Mutating a Minibinder Against a Bacterial Histidine Kinase

Target, a histidine kinase sequence from a Verrucomicrobiota bacterium: MVRPGTLGQRILVVDDEPLVCDSVRRMLAQDGHQVETAGSGKAGLDLFGKAKFDLIILDYEMPGMNGDALAAAIKTLDPLQPIVMIAANPEALASSGNPLVGVDLVISKPFDFQELRAAVSRLVRQ

Starting binder, 66 residues: MSFKERVRRFLRRFRRARRRIRRRRYRAKERLFQEFLDDEDDEISEEELEKFLKALQALQLALEAA

In silico complex, binder last:
Amino acid sequence: MVRPGTLGQRILVVDDEPLVCDSVRRMLAQDGHQVETAGSGKAGLDLFGKAKFDLIILDYEMPGMNGDALAAAIKTLDPLQPIVMIAANPEALASSGNPLVGVDLVISKPFDFQELRAAVSRLVRQ
Amino acid sequence: MSFKERVRRFLRRFRRARRRIRRRRYRAKERLFQEFLDDEDDEISEEELEKFLKALQALQLALEAA
């Protein structure tokens, strides 16, 4: 049963820490969203190629492929894909001359659920 | 793998790194995880999950800095 105004979105969460993925999935599922998770940038790209997502939430600090590289790859394939990036120090990223092209919103770690919920609401129109 | 098993594995990794981590700073967060593991009830409220996730991120950042 889905409550009015909380109809689920299909969300992909990409983070190399399995406990973060499971925690975020649980939080978003409580809002009625359908959440898939990937433990790496490669796994995230594989899932992106197999399904359509209303929103992608990805962690910047990942071994191998950082979140900015993942966002760029996704936006090359679908320039309109809404993407939220989670980063420990987003101000340092912005000042490093690494433009966050392909990222629609950045959230700093540690974040609380209200911040994540607001980001989802802002980037997903309905 | 169950959510509790993921918590158990994470906490084990954090404890193994504790020589390089200022333990006093993270005691309350670590205890939150242990209390969850010790609870026979697997249910977790939205409020508890929010506190858990925020604590998890803080501990994860500490692990990465170690």

The target site comprised a helical stretch from Pro18 to Gln30, helical Phe113, and the loop residues Glu17, Glu61, Ala88, Lys109, Pro110 and Phe111. The binder met it with its first and third helices and served as the initial working design. All structures and changes in binding were computed, and none was checked by experiment.

1. The first trial combined Glu50→Phe and Lys54→Phe. Glu50 had rested on target Met27, while Lys54 grazed target Pro110, Phe111 and Asp112. The variant's predicted hold on the target was essentially unchanged, and neither mutation was kept. Phe50 added target Phe113, and Phe54 lay against target Pro110 and Phe111, but this extra aromatic contact brought no evident benefit.

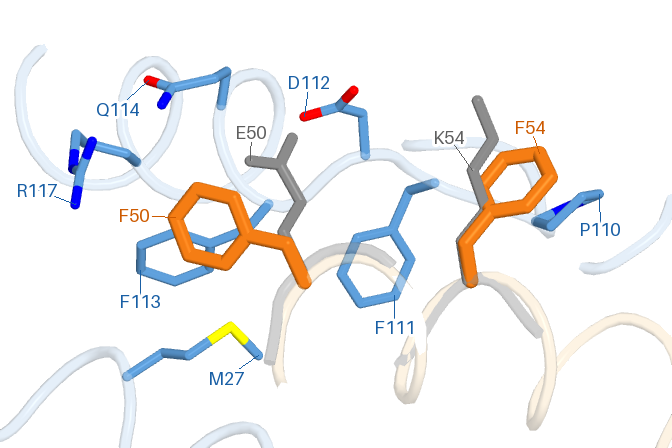
Glu50→Phe and Lys54→Phe near target Met27, Pro110 and Phe113, with old side chains gray, new ones orange and target residues blue. Here and below, any dashes link polar atoms that lie close in one sampled model; the text follows the consensus of the predictions, so the two can differ.

2. Phe3→Trp was paired with Leu49→Lys. Phe3 had touched target Leu19, Asp22, Ser23 and Arg26, and Leu49 target Ser23, Arg26 and Met27. Predicted recognition of the target was far poorer, and the pair was dropped. No reliable binding pose emerged. Tryptophan may have been too bulky, or lysine unwelcome beside the positive target Arg26.

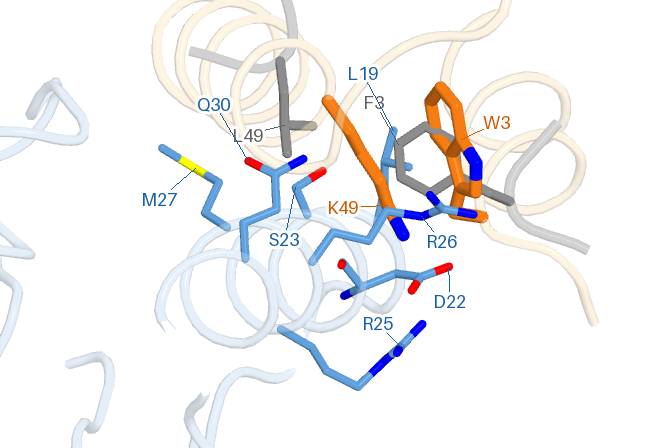
Phe3→Trp and Leu49→Lys, overlaid on the earlier pose, near target Leu19, Arg26 and Met27.

3. Arg13→Asn and Leu56→Gln replaced a salt bridge partner of target Glu17 and a leucine lying against target Leu19 and Val20. There was reason to expect much weaker binding, so both were discarded. The complex could not be modelled with confidence. Removing a charge pair and putting a polar amide on a hydrophobic patch could each have contributed.

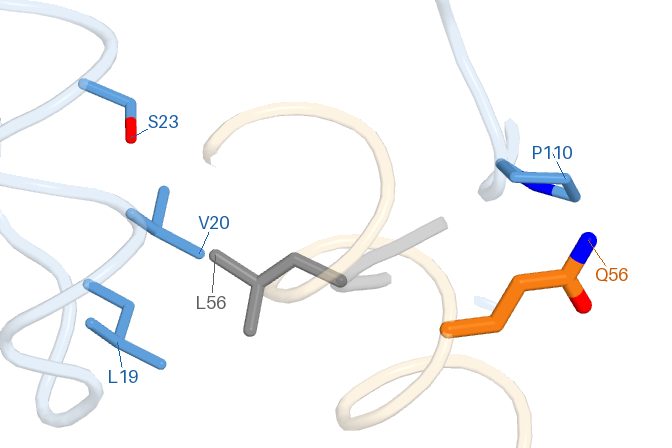
Leu56→Gln beside target Leu19 and Val20.

4. Arg6→Phe came with Arg13→Gln. Arg6 had touched target Pro18 and formed a salt bridge with target Asp22, as Arg13 had with target Glu17. The binder bearing both was predicted to underperform the working design and was set aside. Phe6 contacted target Pro18, Leu19 and Asp22, while Gln13 only brushed target Glu17. The added packing apparently could not make up for losing both salt bridges.

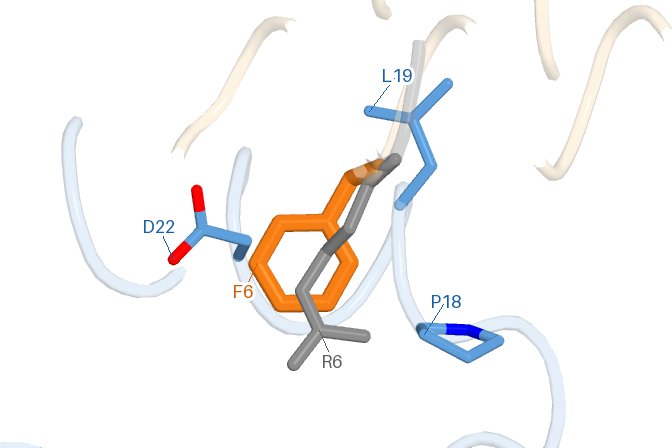
Arg6→Phe beside target Pro18, Leu19 and Asp22.

5. Glu46→Asn was joined by Leu61→Trp. Glu46 had touched target Gln30 and paired with target Arg117; Leu61 had met target Ala88 and Lys109. Modelled engagement of the target persisted about unchanged, and the working design stayed. Asn46 retained only target Gln30, and Trp61 made no lasting contact, suggesting that neither this salt bridge nor the Leu61 packing was essential.

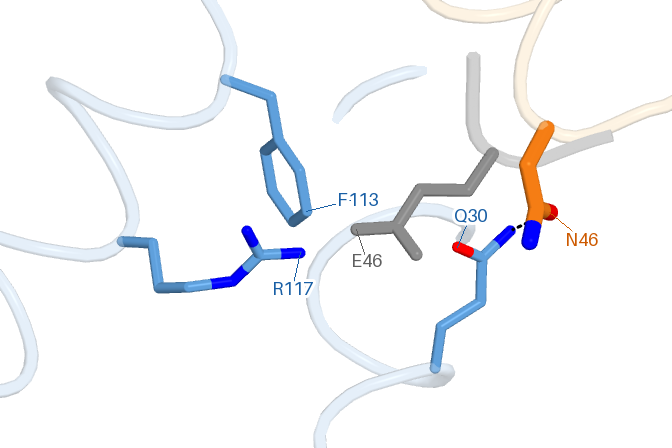
Glu46→Asn near target Gln30 and Arg117.

6. Leu49→Tyr and Gln60→Lys altered residues that lay, respectively, against target Ser23, Arg26 and Met27 and against target Glu17. In silico, affinity declined sharply, and the variant was rejected. It had no dependable pose. Tyrosine may have crowded the target helix, although the lysine could not be ruled out.

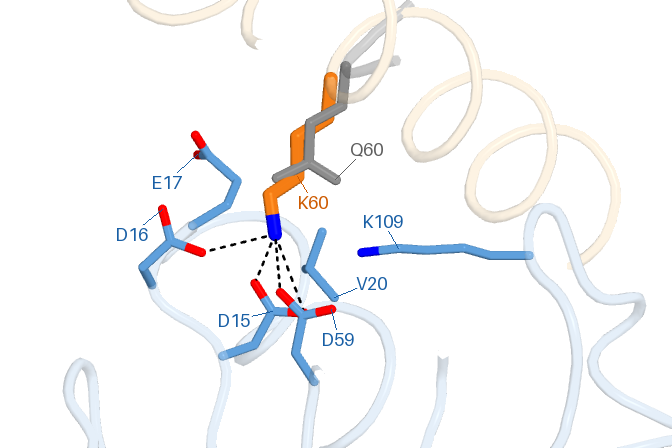
Gln60→Lys near target Asp15, Asp16, Glu17 and Lys109.

7. Phe10→Ile accompanied Lys54→Glu. Phe10 had covered target Glu17 and Leu19, and Lys54 had skimmed target Pro110 to Asp112. The variant's computed hold was far weaker, and neither mutation was retained. Its placement on the target was uncertain. Isoleucine may have lacked the ring's reach, or glutamate may have been repelled by target Asp112.

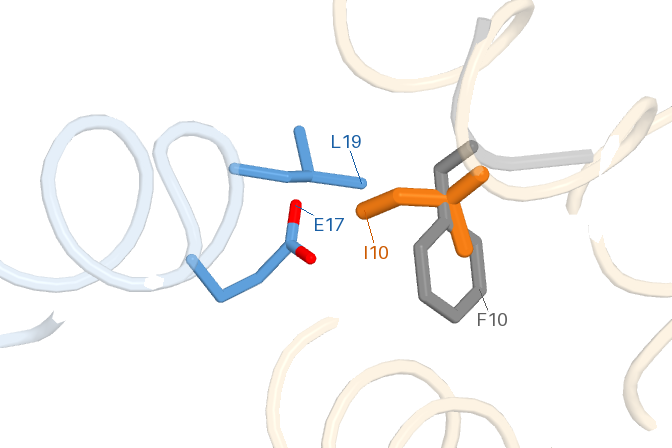
Phe10→Ile, overlaid on the earlier pose, beside target Glu17 and Leu19.

8. Leu49→Ile and Glu50→Ala changed two neighbours that both touched target Met27. Predicted recognition was poorer, and the pair was abandoned. Both new residues kept their predecessors' partners, but binder Phe3 lost target Leu19 amid other shifts along the first helix. Isoleucine branches closer to the backbone than leucine and perhaps disturbed the fit, though its effect was not isolated.

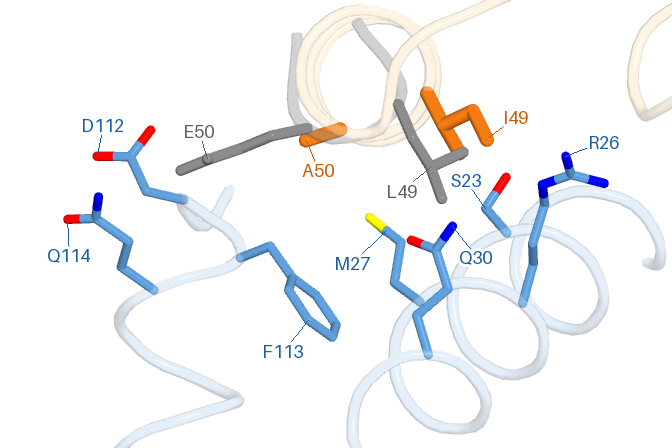
Leu49→Ile and Glu50→Ala near target Ser23, Arg26 and Met27.

9. Glu50→Gln was tested with Leu56→Ile. The old residues had contacted target Met27 and target Leu19 and Val20, respectively. Binding was expected to be neither clearly stronger nor weaker, so the working design stood. Gln50 lightly touched target Met27 and Phe113, and Ile56 kept only target Leu19. Position 56 seemed to tolerate another shape that remained hydrophobic.

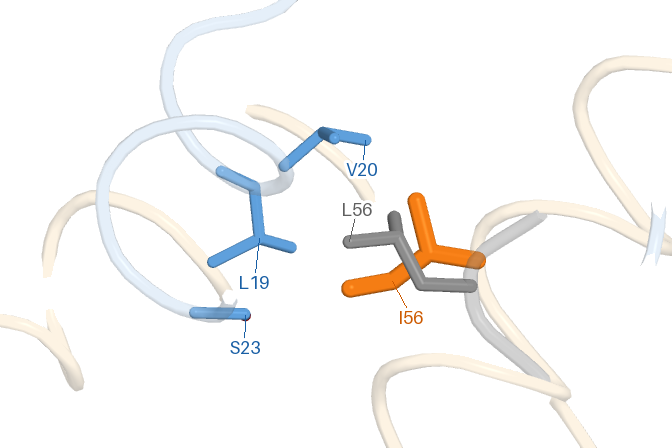
Leu56→Ile beside target Leu19 and Val20.

10. Glu46→Val and Leu61→Met replaced the partner of target Gln30 and Arg117 and that of target Ala88 and Lys109. The binder bearing them underperformed the working design in the prediction and was not kept. Val46 traded the salt bridge for contact with target Phe113, and Met61 added target Pro110. These local changes did not explain the decline, but binder Phe3 had slipped off target Leu19 and Ser23.

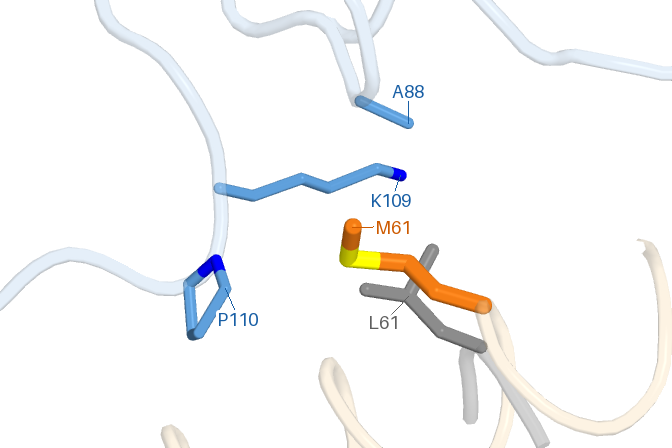
Leu61→Met near target Ala88, Lys109 and Pro110.

11. Phe3→Arg was combined with Leu61→Met. Phe3 had spanned target Leu19 to Arg26, and Leu61 had touched target Ala88 and Lys109. Predicted engagement waned severely, and both were discarded. No credible pose was found. Since Met61 had allowed a pose in trial 10, the likelier cause was Arg3, which put a positive charge where a ring had met target Leu19 and Arg26.

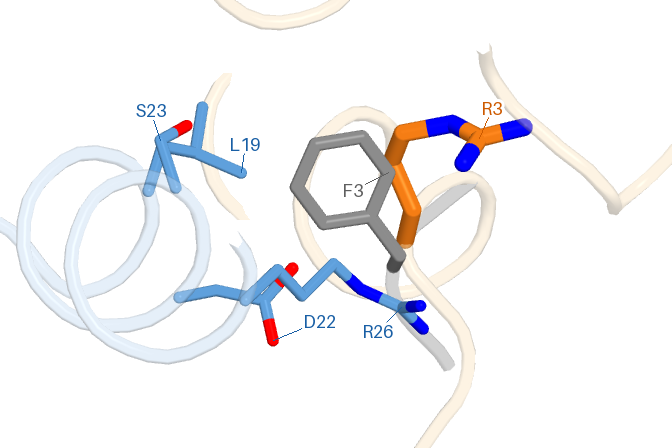
Phe3→Arg near target Leu19, Asp22 and Arg26.

12. Arg6→Leu came with Ala58→Ile. Arg6 had contacted target Pro18 and Asp22, whereas Ala58 had no consistent partner. In silico, affinity improved, and this variant became the working design. Leu6 gave up the salt bridge but touched target Pro18, Leu19 and Asp22; Ile58 and binder Lys54 both settled against target Pro110. Hydrophobic contact at either place could explain the gain. The dispensable Arg6 bridge also pointed toward Arg13 as the costlier loss in trial 4.

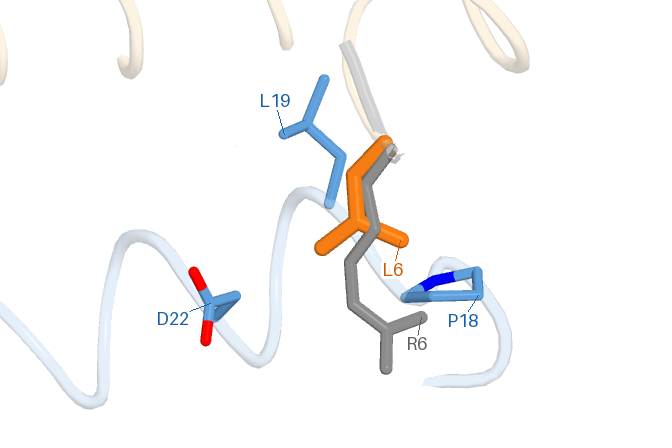
Arg6→Leu beside target Pro18, Leu19 and Asp22.

13. Glu46→Met was paired with Gln60→Leu. Glu46 had met target Gln30 and Arg117, and Gln60 target Glu17. The variant's predicted hold was stronger, and both mutations were carried forward. Met46 lost the salt bridge but lay on target Met27 and Gln30, while Leu60 stayed against target Glu17. Together they probably buried more nonpolar surface, with unbranched methionine reaching a partner that asparagine and valine had missed.

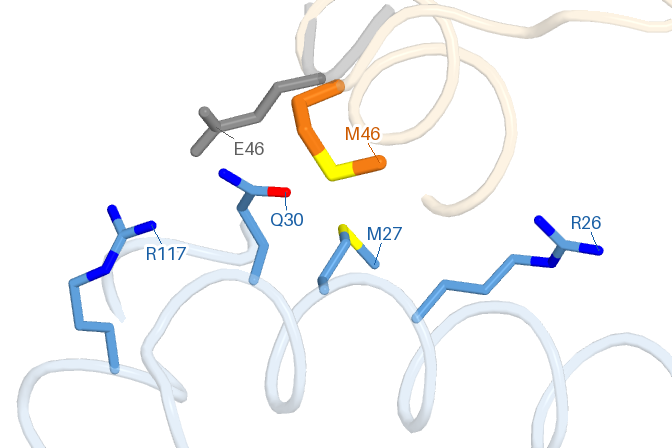
Glu46→Met near target Met27, Gln30 and Arg117.

14. Ile44→Val and Phe52→Leu shortened a loop residue with no regular target contact and a helix residue resting on target Leu19. Computed recognition was better, and both entered the working design. Val44 now touched target Arg26, Leu52 had no stable target contact, and binder Leu53 shifted from target Val24 to Ser23. The smaller side chains may have let the binder seat differently, but the contacts offered no clear explanation.

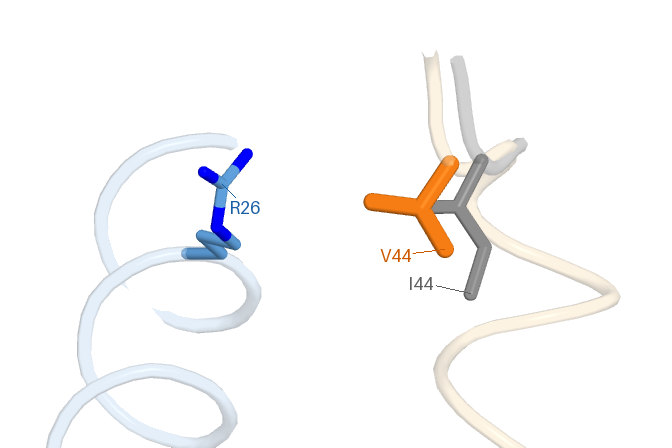
Ile44→Val beside target Arg26.

15. Glu50→Asp was joined by Lys51→Arg. Glu50 by then touched target Met27 and Phe113, while Lys51 had no steady partner. There was reason to expect about the same binding, and neither was adopted. Asp50 kept target Met27 and hydrogen bonded to the backbone of target Phe113, a gain perhaps offset by its nearness to the negative target Asp112. Arg51 also stayed clear of the target.

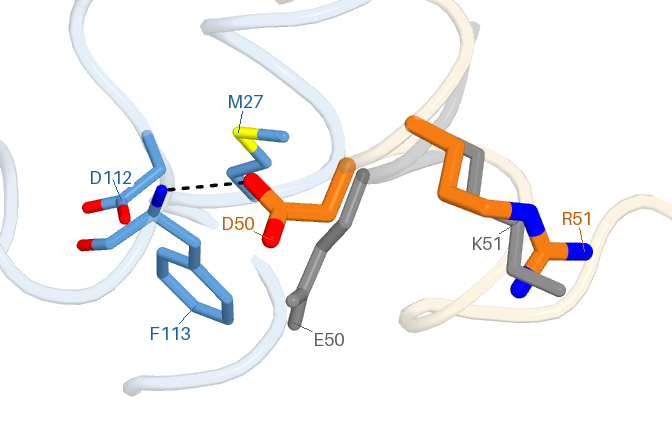
Glu50→Asp and Lys51→Arg, shown with target Met27, Asp112 and Phe113.

16. Phe3→Lys was tested with Leu6→Arg. Phe3 had lain on target Leu19 and Arg26, and Leu6 on target Leu19 and Asp22. The binder bearing both was predicted to fall far short of the working design and was rejected. Lys3 formed a salt bridge with target Asp22 but sat near the like charge of target Arg26. Arg6 touched target Pro18 and Leu19 without regaining its bridge, and binder Glu50 lost its contacts. A new charge pair seemed a poor substitute for hydrophobic packing.

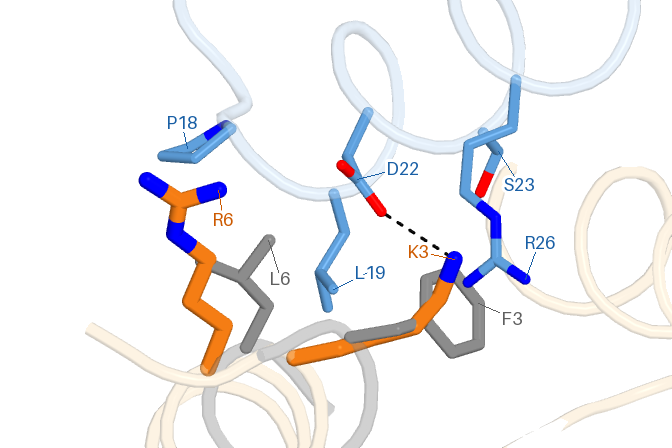
Phe3→Lys and Leu6→Arg near target Leu19, Asp22 and Arg26.

The best design overall came from trial 14 and carried Arg6→Leu, Ile44→Val, Glu46→Met, Phe52→Leu, Ala58→Ile and Gln60→Leu. It was predicted to bind far better than the starting binder, with a confidently modelled interface.

Final sequence: MSFKELVRRFLRRFRRARRRIRRRRYRAKERLFQEFLDDEDDEVSMEELEKLLKALQILLLALEAA

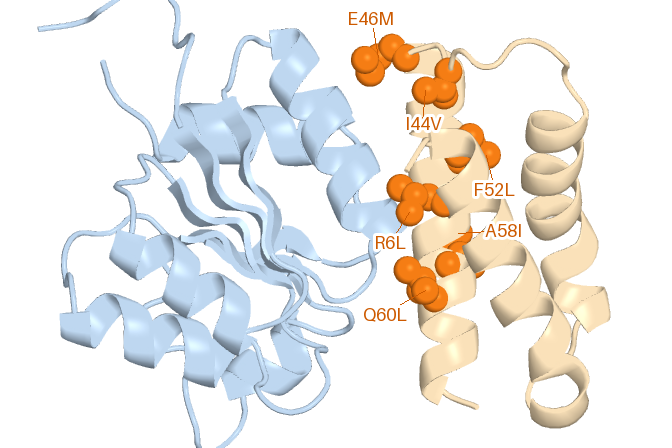
The final complex, with the target pale blue, the binder pale orange and side chains differing from the start as orange spheres.

The predictions favored a largely hydrophobic binder face. Binder Phe3, Leu6, Val7, Phe10 and Leu56 surrounded target Leu19, while Met46, Leu49 and Leu53 covered target Met27. Binder Ile58 met target Pro110, and Leu60 lay against target Glu17. Two polar anchors remained: the salt bridge from binder Arg13 to target Glu17, and the hydrogen bond from binder Gln57 to the backbone of target Phe111, which was never tested by mutation. The binder's salt bridges to target Asp22 and Arg117 appeared expendable, position 50 accepted varied side chains, and position 52 did not need its ring.

Because mutations came in pairs, individual effects remained inferences. Still, the predictions favored keeping binder Phe3, Phe10, Arg13 and Leu49, since every variant replacing one of them fared worse. They argued for avoiding positive charges at binder positions 3 and 49 beside target Arg26, a bulky ring at 49, a polar side chain at 56, and an acidic one at 54 near target Asp112.